User: An exposed methionine, flanked on its helix by acidic residues, marks a site on a muconolactone isomerase domain-containing protein from a Bacteroidota bacterium.

The target sequence is: MCRPFFTNLAYMVYFQVYSKLPELTEDMISRIPEHRQKVDRLLALGRIVSYSVSFERDALWMTVYAANEMAVMDILADLPLNELLNPKITPLMFHLSPDMVTTPSWN

My starting 65-residue minibinder is: MSAVERLLKILKGKDPRKIKFRLQYSEVFRRMGKSDEEIVRKLVKQGLPEEDARRVIEEAKREEQ

The predicted pose of the binder on its target:
């Protein structure tokens, strides 16, 4: 089923982003709160759809909603800890999750 | 010597992981057909001085893929 983008003419795609994560330095640890605030904002805006880190904190998966790979890289570049990322970006034919229910209650 | 190592010598005080990310950023935009000037503008917006942004772009070209 095709869902039209409301007033947008742009075609939007889900991208899976995978990155191996290095060990954190003290400087990186001190910036985690800012990083988390940015991620939370992007989740609220629907730009990032999911954000997952492995239990050992050595792998990161994101699902990003964007027009193309350049837009994905722009989202990643805005993250305070983007230096942690060596991203592998894979466009997805579709993405389904329980939180795909539309709720018209916010901007 | 890698592009990251060459840039580390030129771009004093830069984190090698930040350099690696910006090389990848430049590579993606170039692959998608963006001009050097547009990529420079994007890197400058990310906080690089213009001369450093141009060095990143030139090193990304040298990596040749």

How do they fit together?

Advisor: The structures here are modeled, so read every effect on binding as a prediction. The binder's second helix lies across the site. Its Phe21 nestles among target Met73, Leu76, Ala77 and Asn82, and its Tyr25 hydrogen-bonds to target Asp74. Binder Val28, Phe29, Met32 and Lys34 surround that methionine, Met70, while binder Arg31 and Lys42 form salt bridges with target Glu69 and Asp74, respectively.

User: Should the binder replacement M32Y be avoided?

Advisor: No, it is predicted to boost binding. Met32 touches only target Met70. Tyrosine keeps that contact, reaches Asn68 and Glu69, and hydrogen-bonds to the Glu69 backbone, which probably explains the gain. This becomes the best design so far.

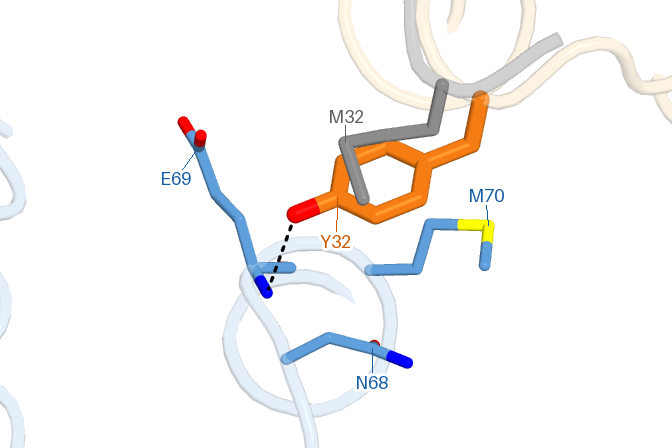
M32Y beside target Asn68, Glu69 and Met70, with the old side chain gray, the new one orange and target residues blue. Only one of the repeated predictions is pictured each time, with dashes for its possible hydrogen bonds; some don't hold up in repeat predictions, and the text doesn't count them.

User: If Q24K were made, would binding suffer?

Advisor: No, it is expected to hold steady. Lysine still rests against target Met73 and Pro87 but loses glutamine's hydrogen bond to the Pro87 backbone, suggesting that bond is dispensable. Gln24 stays.

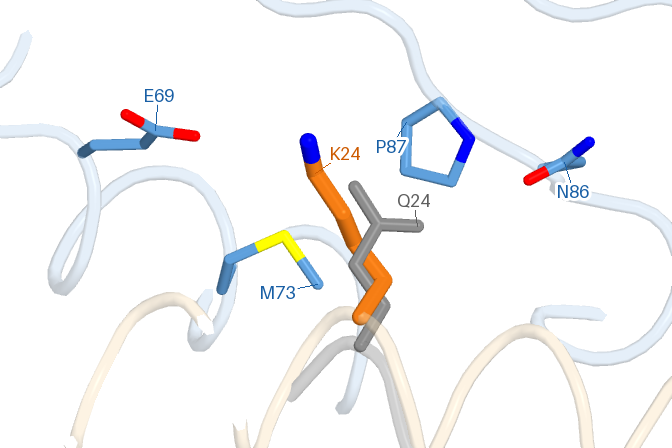
Q24K with target Met73 and Pro87.

User: What consequence do K18R, F21L, F29Y and K34L have together?

Advisor: Predicted binding becomes much weaker. Leu21 lacks phenylalanine's reach to target Met73, Leu76 and Ala77, and binder Tyr25 loses target Asp74, which bonds to the new Tyr29 instead. Arg18 gains a salt bridge to target Glu83 and Leu34 still meets target Met70, apparently without making up for those losses.

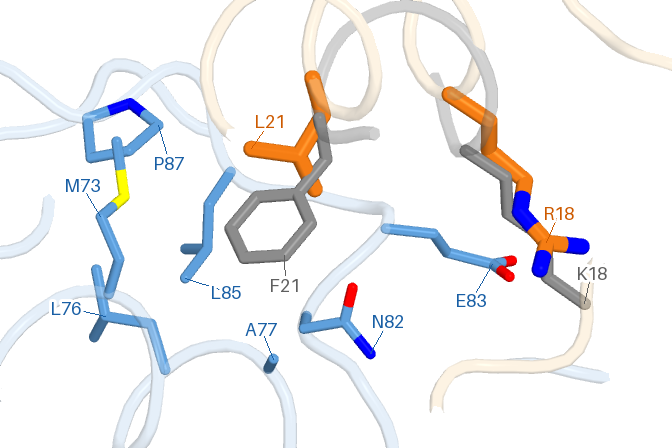
F21L and K18R with target Met73, Leu76, Ala77 and Glu83.

User: Would the R17N, V28Y variant be predicted to bind less well than the best design so far?

Advisor: Yes, far weaker binding is predicted. The short Asn17 only grazes target Pro22 and Glu83, where arginine lies snugly. Tyr28 trades target Met70 for Ile89, and binder Arg31 loses its salt bridge. Either replacement could be responsible.

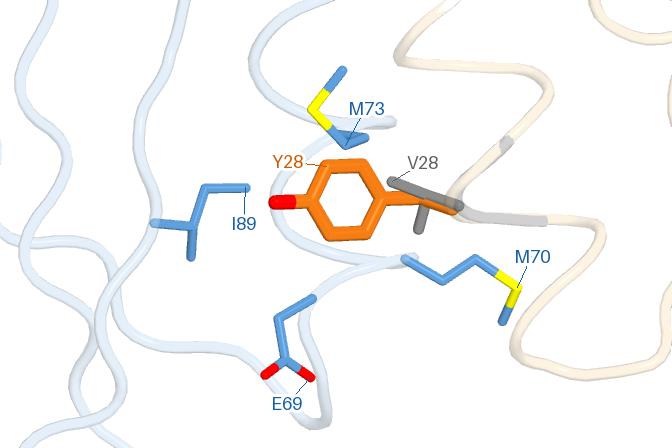
V28Y with target Glu69, Met70, Met73 and Ile89.

User: Will the target be bound less tightly after R17L, F21P, R22K and Y25L?

Advisor: Yes, far less tightly in the prediction, which finds no reliable bound arrangement. Both rings covering target Met73 and Ala77 are gone, and proline may distort the binder's helix, though the individual effects cannot be separated.

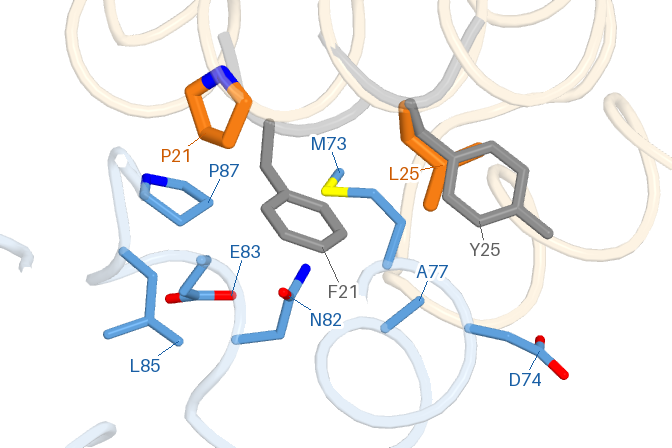
F21P and Y25L with target Met73, Asp74 and Ala77.

User: Should I expect F21Q to boost binding?

Advisor: No, expect a steep decline. This replacement alone leaves the binder without a convincing placement. Polar glutamine is presumably a poor substitute for a ring against the greasy patch of target Met73, Leu76 and Ala77.

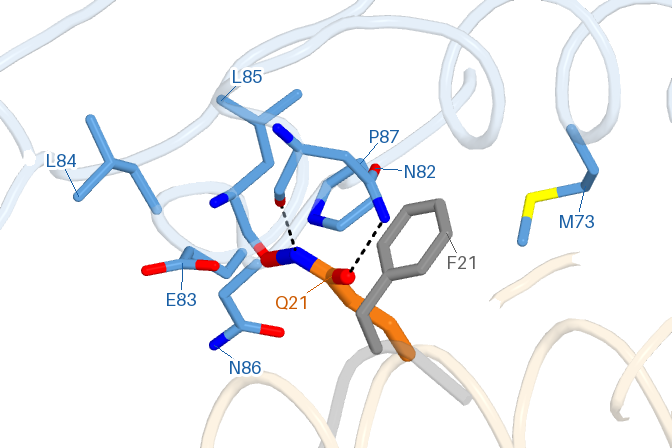
F21Q with target Met73, Asn82 and Pro87.

User: Should K18L be avoided?

Advisor: Not necessarily; it is predicted to be neutral. Leucine leans on target Glu83 as lysine does, so a positive charge seems optional here. Lys18 stays.

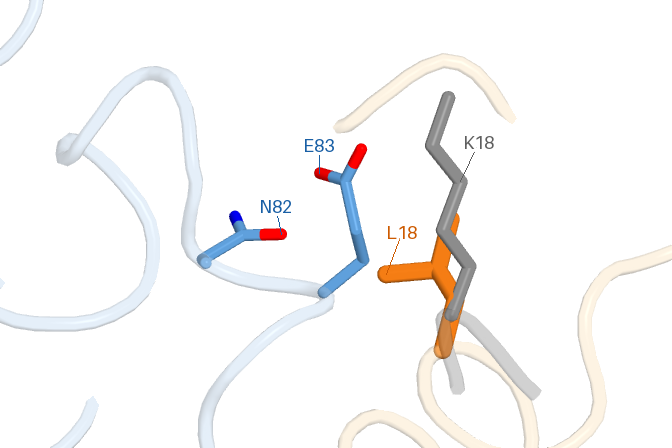
K18L with target Asn82 and Glu83.

User: If K34R were made, would binding suffer?

Advisor: No, modeled binding holds steady. Both long, positive side chains lie against target Met70, and the design keeps Lys34.

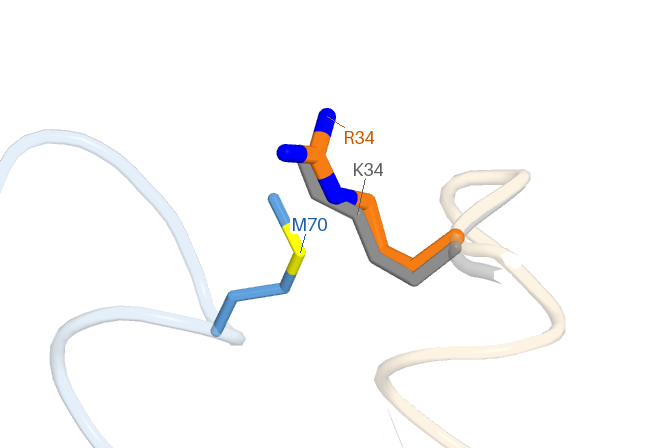
K34R with target Met70.

User: What consequence do F21H and R31L have?

Advisor: Computed binding becomes much weaker, with no dependable complex. Histidine is smaller and more polar than Phe21, and leucine cannot reproduce Arg31's salt bridge to target Glu69. Both may contribute.

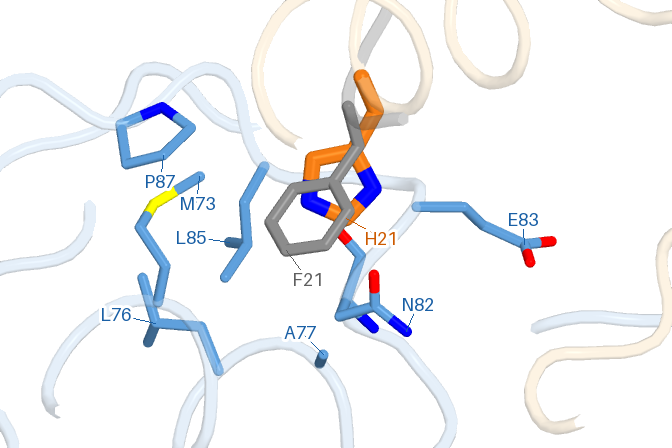
F21H with target Met73, Leu76 and Ala77.

User: Would the K20L, R31K variant be expected to bind less well?

Advisor: Yes, weaker binding is expected. Neither new side chain keeps a lasting contact. Lys20 only brushes target Asn86 anyway, so the likelier cost is the salt bridge to target Glu69, which the shorter Lys31 fails to maintain.

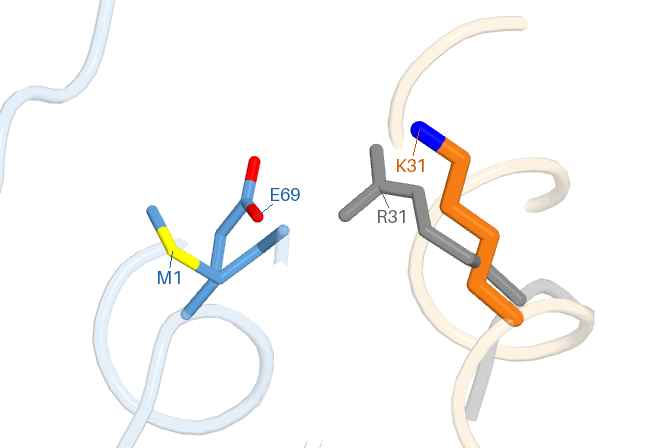
R31K with target Met1 and Glu69.

User: Will the target be bound less tightly after R22L, V28Y, K34Y and I39S?

Advisor: No, it is predicted to be bound more tightly, and all four replacements enter the best design so far. Tyr28 keeps valine's contacts with target Glu69, Met70 and Met73 and adds a hydrogen bond to Glu69. Tyr34 covers target Met70, while Leu22 and Ser39 make no steady contact. Binder Arg17 and Lys18 also gain hydrogen bonds, to the target's Glu23 backbone and Asn82 respectively. No single replacement can take the credit, and V28Y's earlier showing alongside R17N suggests that context matters.

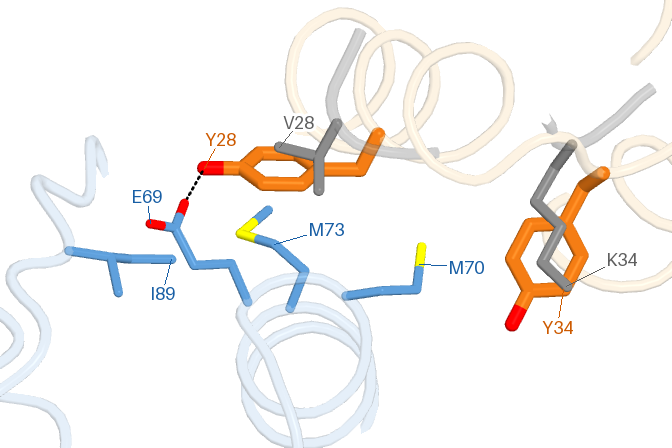
V28Y and K34Y with target Glu69, Met70 and Met73.

User: Should I expect K18E with F21L to boost binding?

Advisor: No, expect a large decline, with no trustworthy bound position. Glu18 would put a negative charge beside target Glu83 in place of the lysine that bonds to target Asn82, and Leu21 offers the hydrophobic patch less surface.

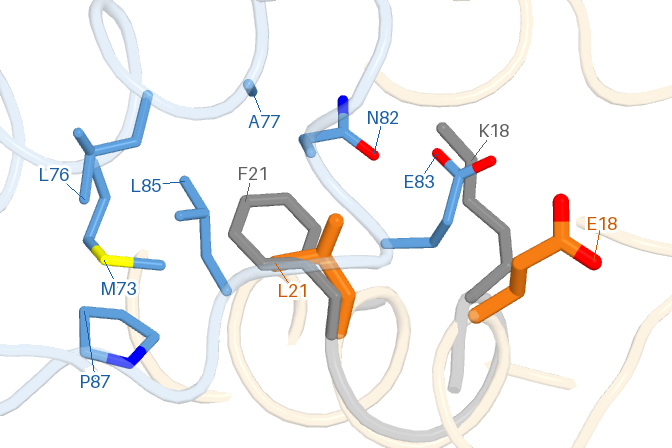
F21L and K18E laid onto the earlier design's pose, with target Met73, Asn82 and Glu83.

User: Should the combination D15G, Q24E, Y34H and Q46Y be avoided?

Advisor: Yes, predicted binding drops. Gln46 hydrogen-bonds to target Asn82 and the Ala77 backbone, whereas tyrosine bonds to the Asp74 backbone. Glu24 loses the bond to target Pro87, and His34 still touches target Met70. Removing Asp15 from beside the like-charged target Glu83 apparently does not compensate, even though binder Lys18 now forms a salt bridge there.

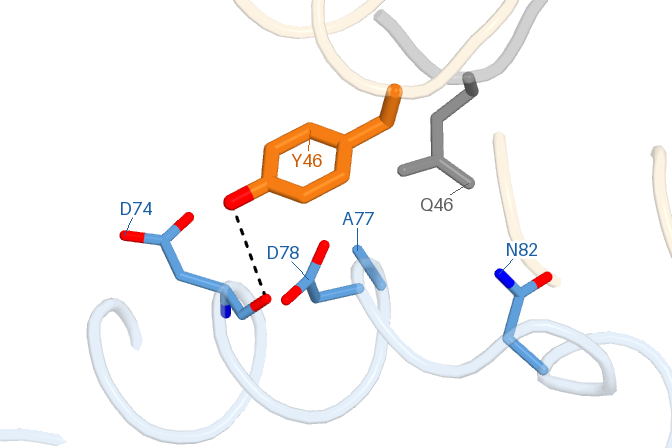
Q46Y with target Asp74, Ala77, Asp78 and Asn82.

User: If F29Y were made alone, would binding suffer?

Advisor: Yes, it is predicted to suffer badly. Both rings sit against target Met70, so the contacts do not explain it. Perhaps the added hydroxyl is hard to accommodate.

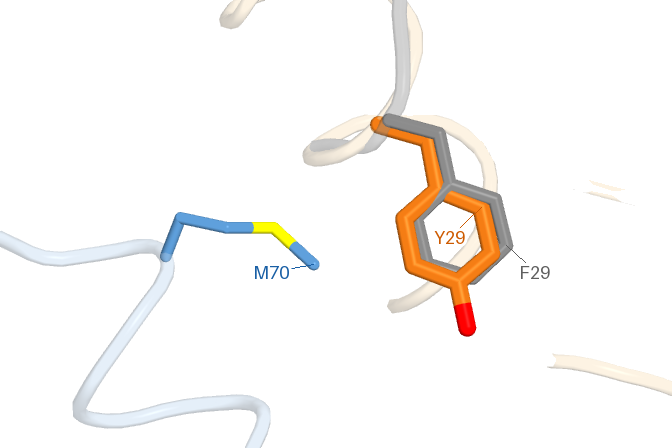
F29Y with target Met70.

User: What consequence do Q24M, Y28E, F29W and R31V have?

Advisor: Modeled binding becomes much weaker, and the binder's placement is uncertain. Target Glu69 would lose its partners, binder Tyr28 and Arg31, and face another glutamate, while tryptophan may crowd target Met70.

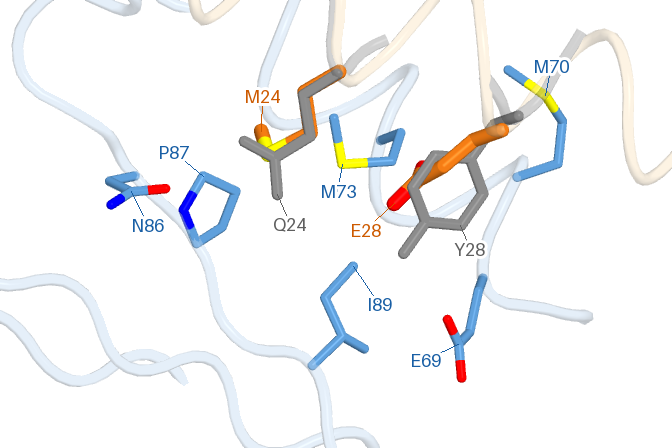
Y28E and Q24M laid onto the earlier design's pose, with target Glu69, Met73 and Pro87.

User: Would the Y34F variant be predicted to bind less well?

Advisor: No, comparable binding is predicted. Either ring covers target Met70, so the hydroxyl seems to add little. Tyr34 stays.

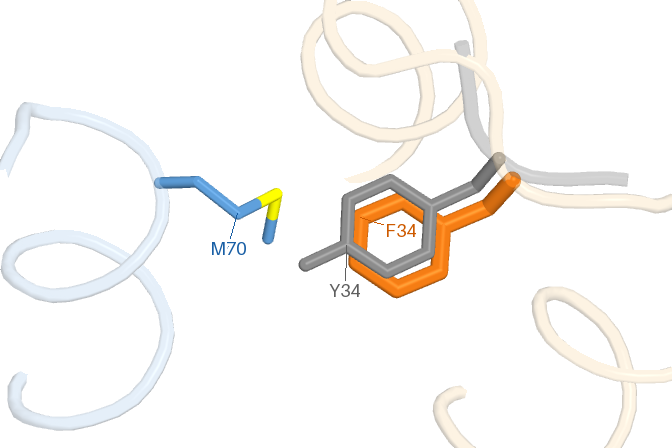
Y34F with target Met70.

User: Will the target be bound less tightly after K18T and Y25H?

Advisor: Yes, far less tightly by prediction, and no credible complex emerges. Tyr25 spans target Met70, Met73 and Ala77 while bonding to Asp74, a reach histidine probably lacks. Threonine may also forfeit Lys18's bond to target Asn82.

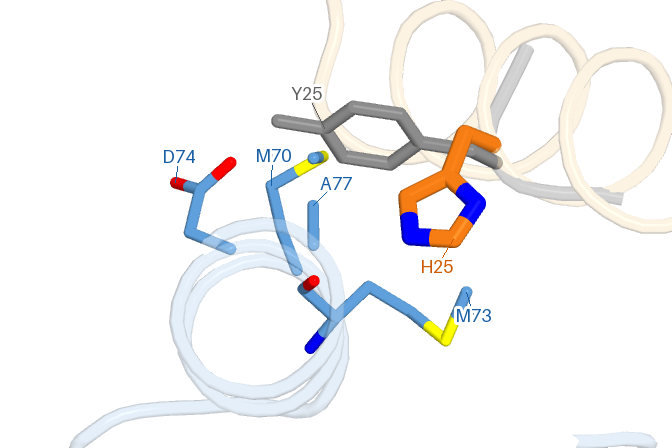
Y25H laid onto the earlier design's pose, with target Met70, Met73, Asp74 and Ala77.

User: Should I expect F29Y with K42E to boost binding?

Advisor: No, expect a sharp decline. Tyr29 still meets target Met70, but reversing Lys42's charge removes the salt bridge to target Asp74. Since F29Y is so costly alone, the bridge's share is unclear.

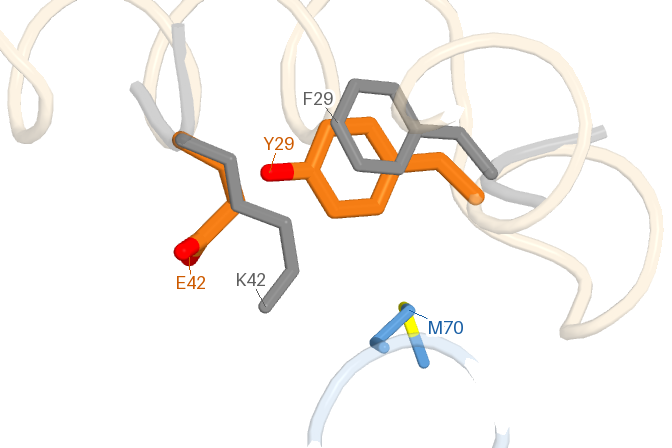
F29Y and K42E with target Met70, the old binder laid onto the new pose.

User: Should S26T with F29M be avoided?

Advisor: No, the pair boosts predicted binding and is kept. Thr26 has no lasting target contact, and Met29 takes over phenylalanine's contact with target Met70, which binder Tyr28 no longer touches. Flexible methionine may fit better, or threonine may act within the binder; the contacts do not settle it.

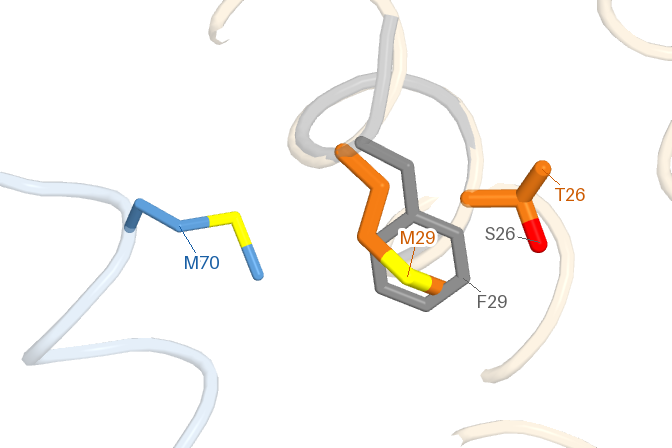
F29M and S26T with target Met70.

User: Which design comes out best overall?

Advisor: The one carrying R22L, S26T, V28Y, F29M, M32Y, K34Y and I39S. It is predicted to bind far better than the start, with a confidently modeled interface.

Its sequence is: MSAVERLLKILKGKDPRKIKFLLQYTEYMRRYGYSDEESVRKLVKQGLPEEDARRVIEEAKREEQ

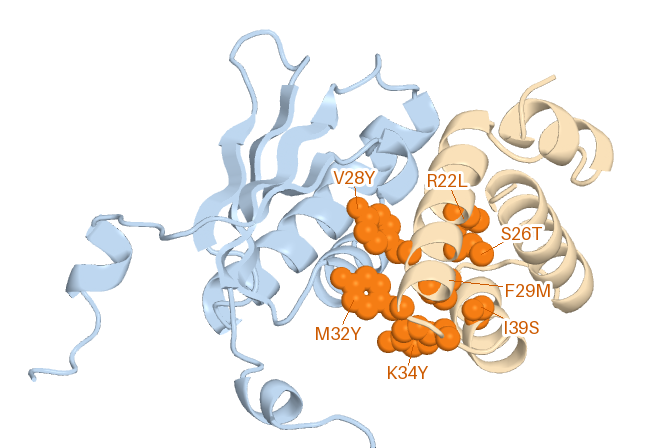
The final complex, with the target pale blue, the binder pale orange and side chains that differ from the start as orange spheres.

User: What does this target want from a binder?

Advisor: The predictions favor a helix that covers the hydrophobic patch with aromatic rings and offers polar partners to the nearby acids. At its center, binder position 21 wants phenylalanine against target Met73, Leu76 and Ala77. Position 25 appears to want tyrosine reaching target Asp74, although that evidence comes from combined replacements.

Around target Glu69 and Met70, the predictions favor binder Tyr32 and, alongside their companion replacements, Tyr28 and Met29. They also lean toward keeping binder Arg17, Arg31, Lys42 and Gln46, though none is changed alone. Binder positions 18, 24 and 34 tolerate some variety.

They disfavor smaller or more polar residues at binder positions 21 and 25, tyrosine at 29 and, less certainly, acidic side chains facing target Glu69, Asp74 or Glu83.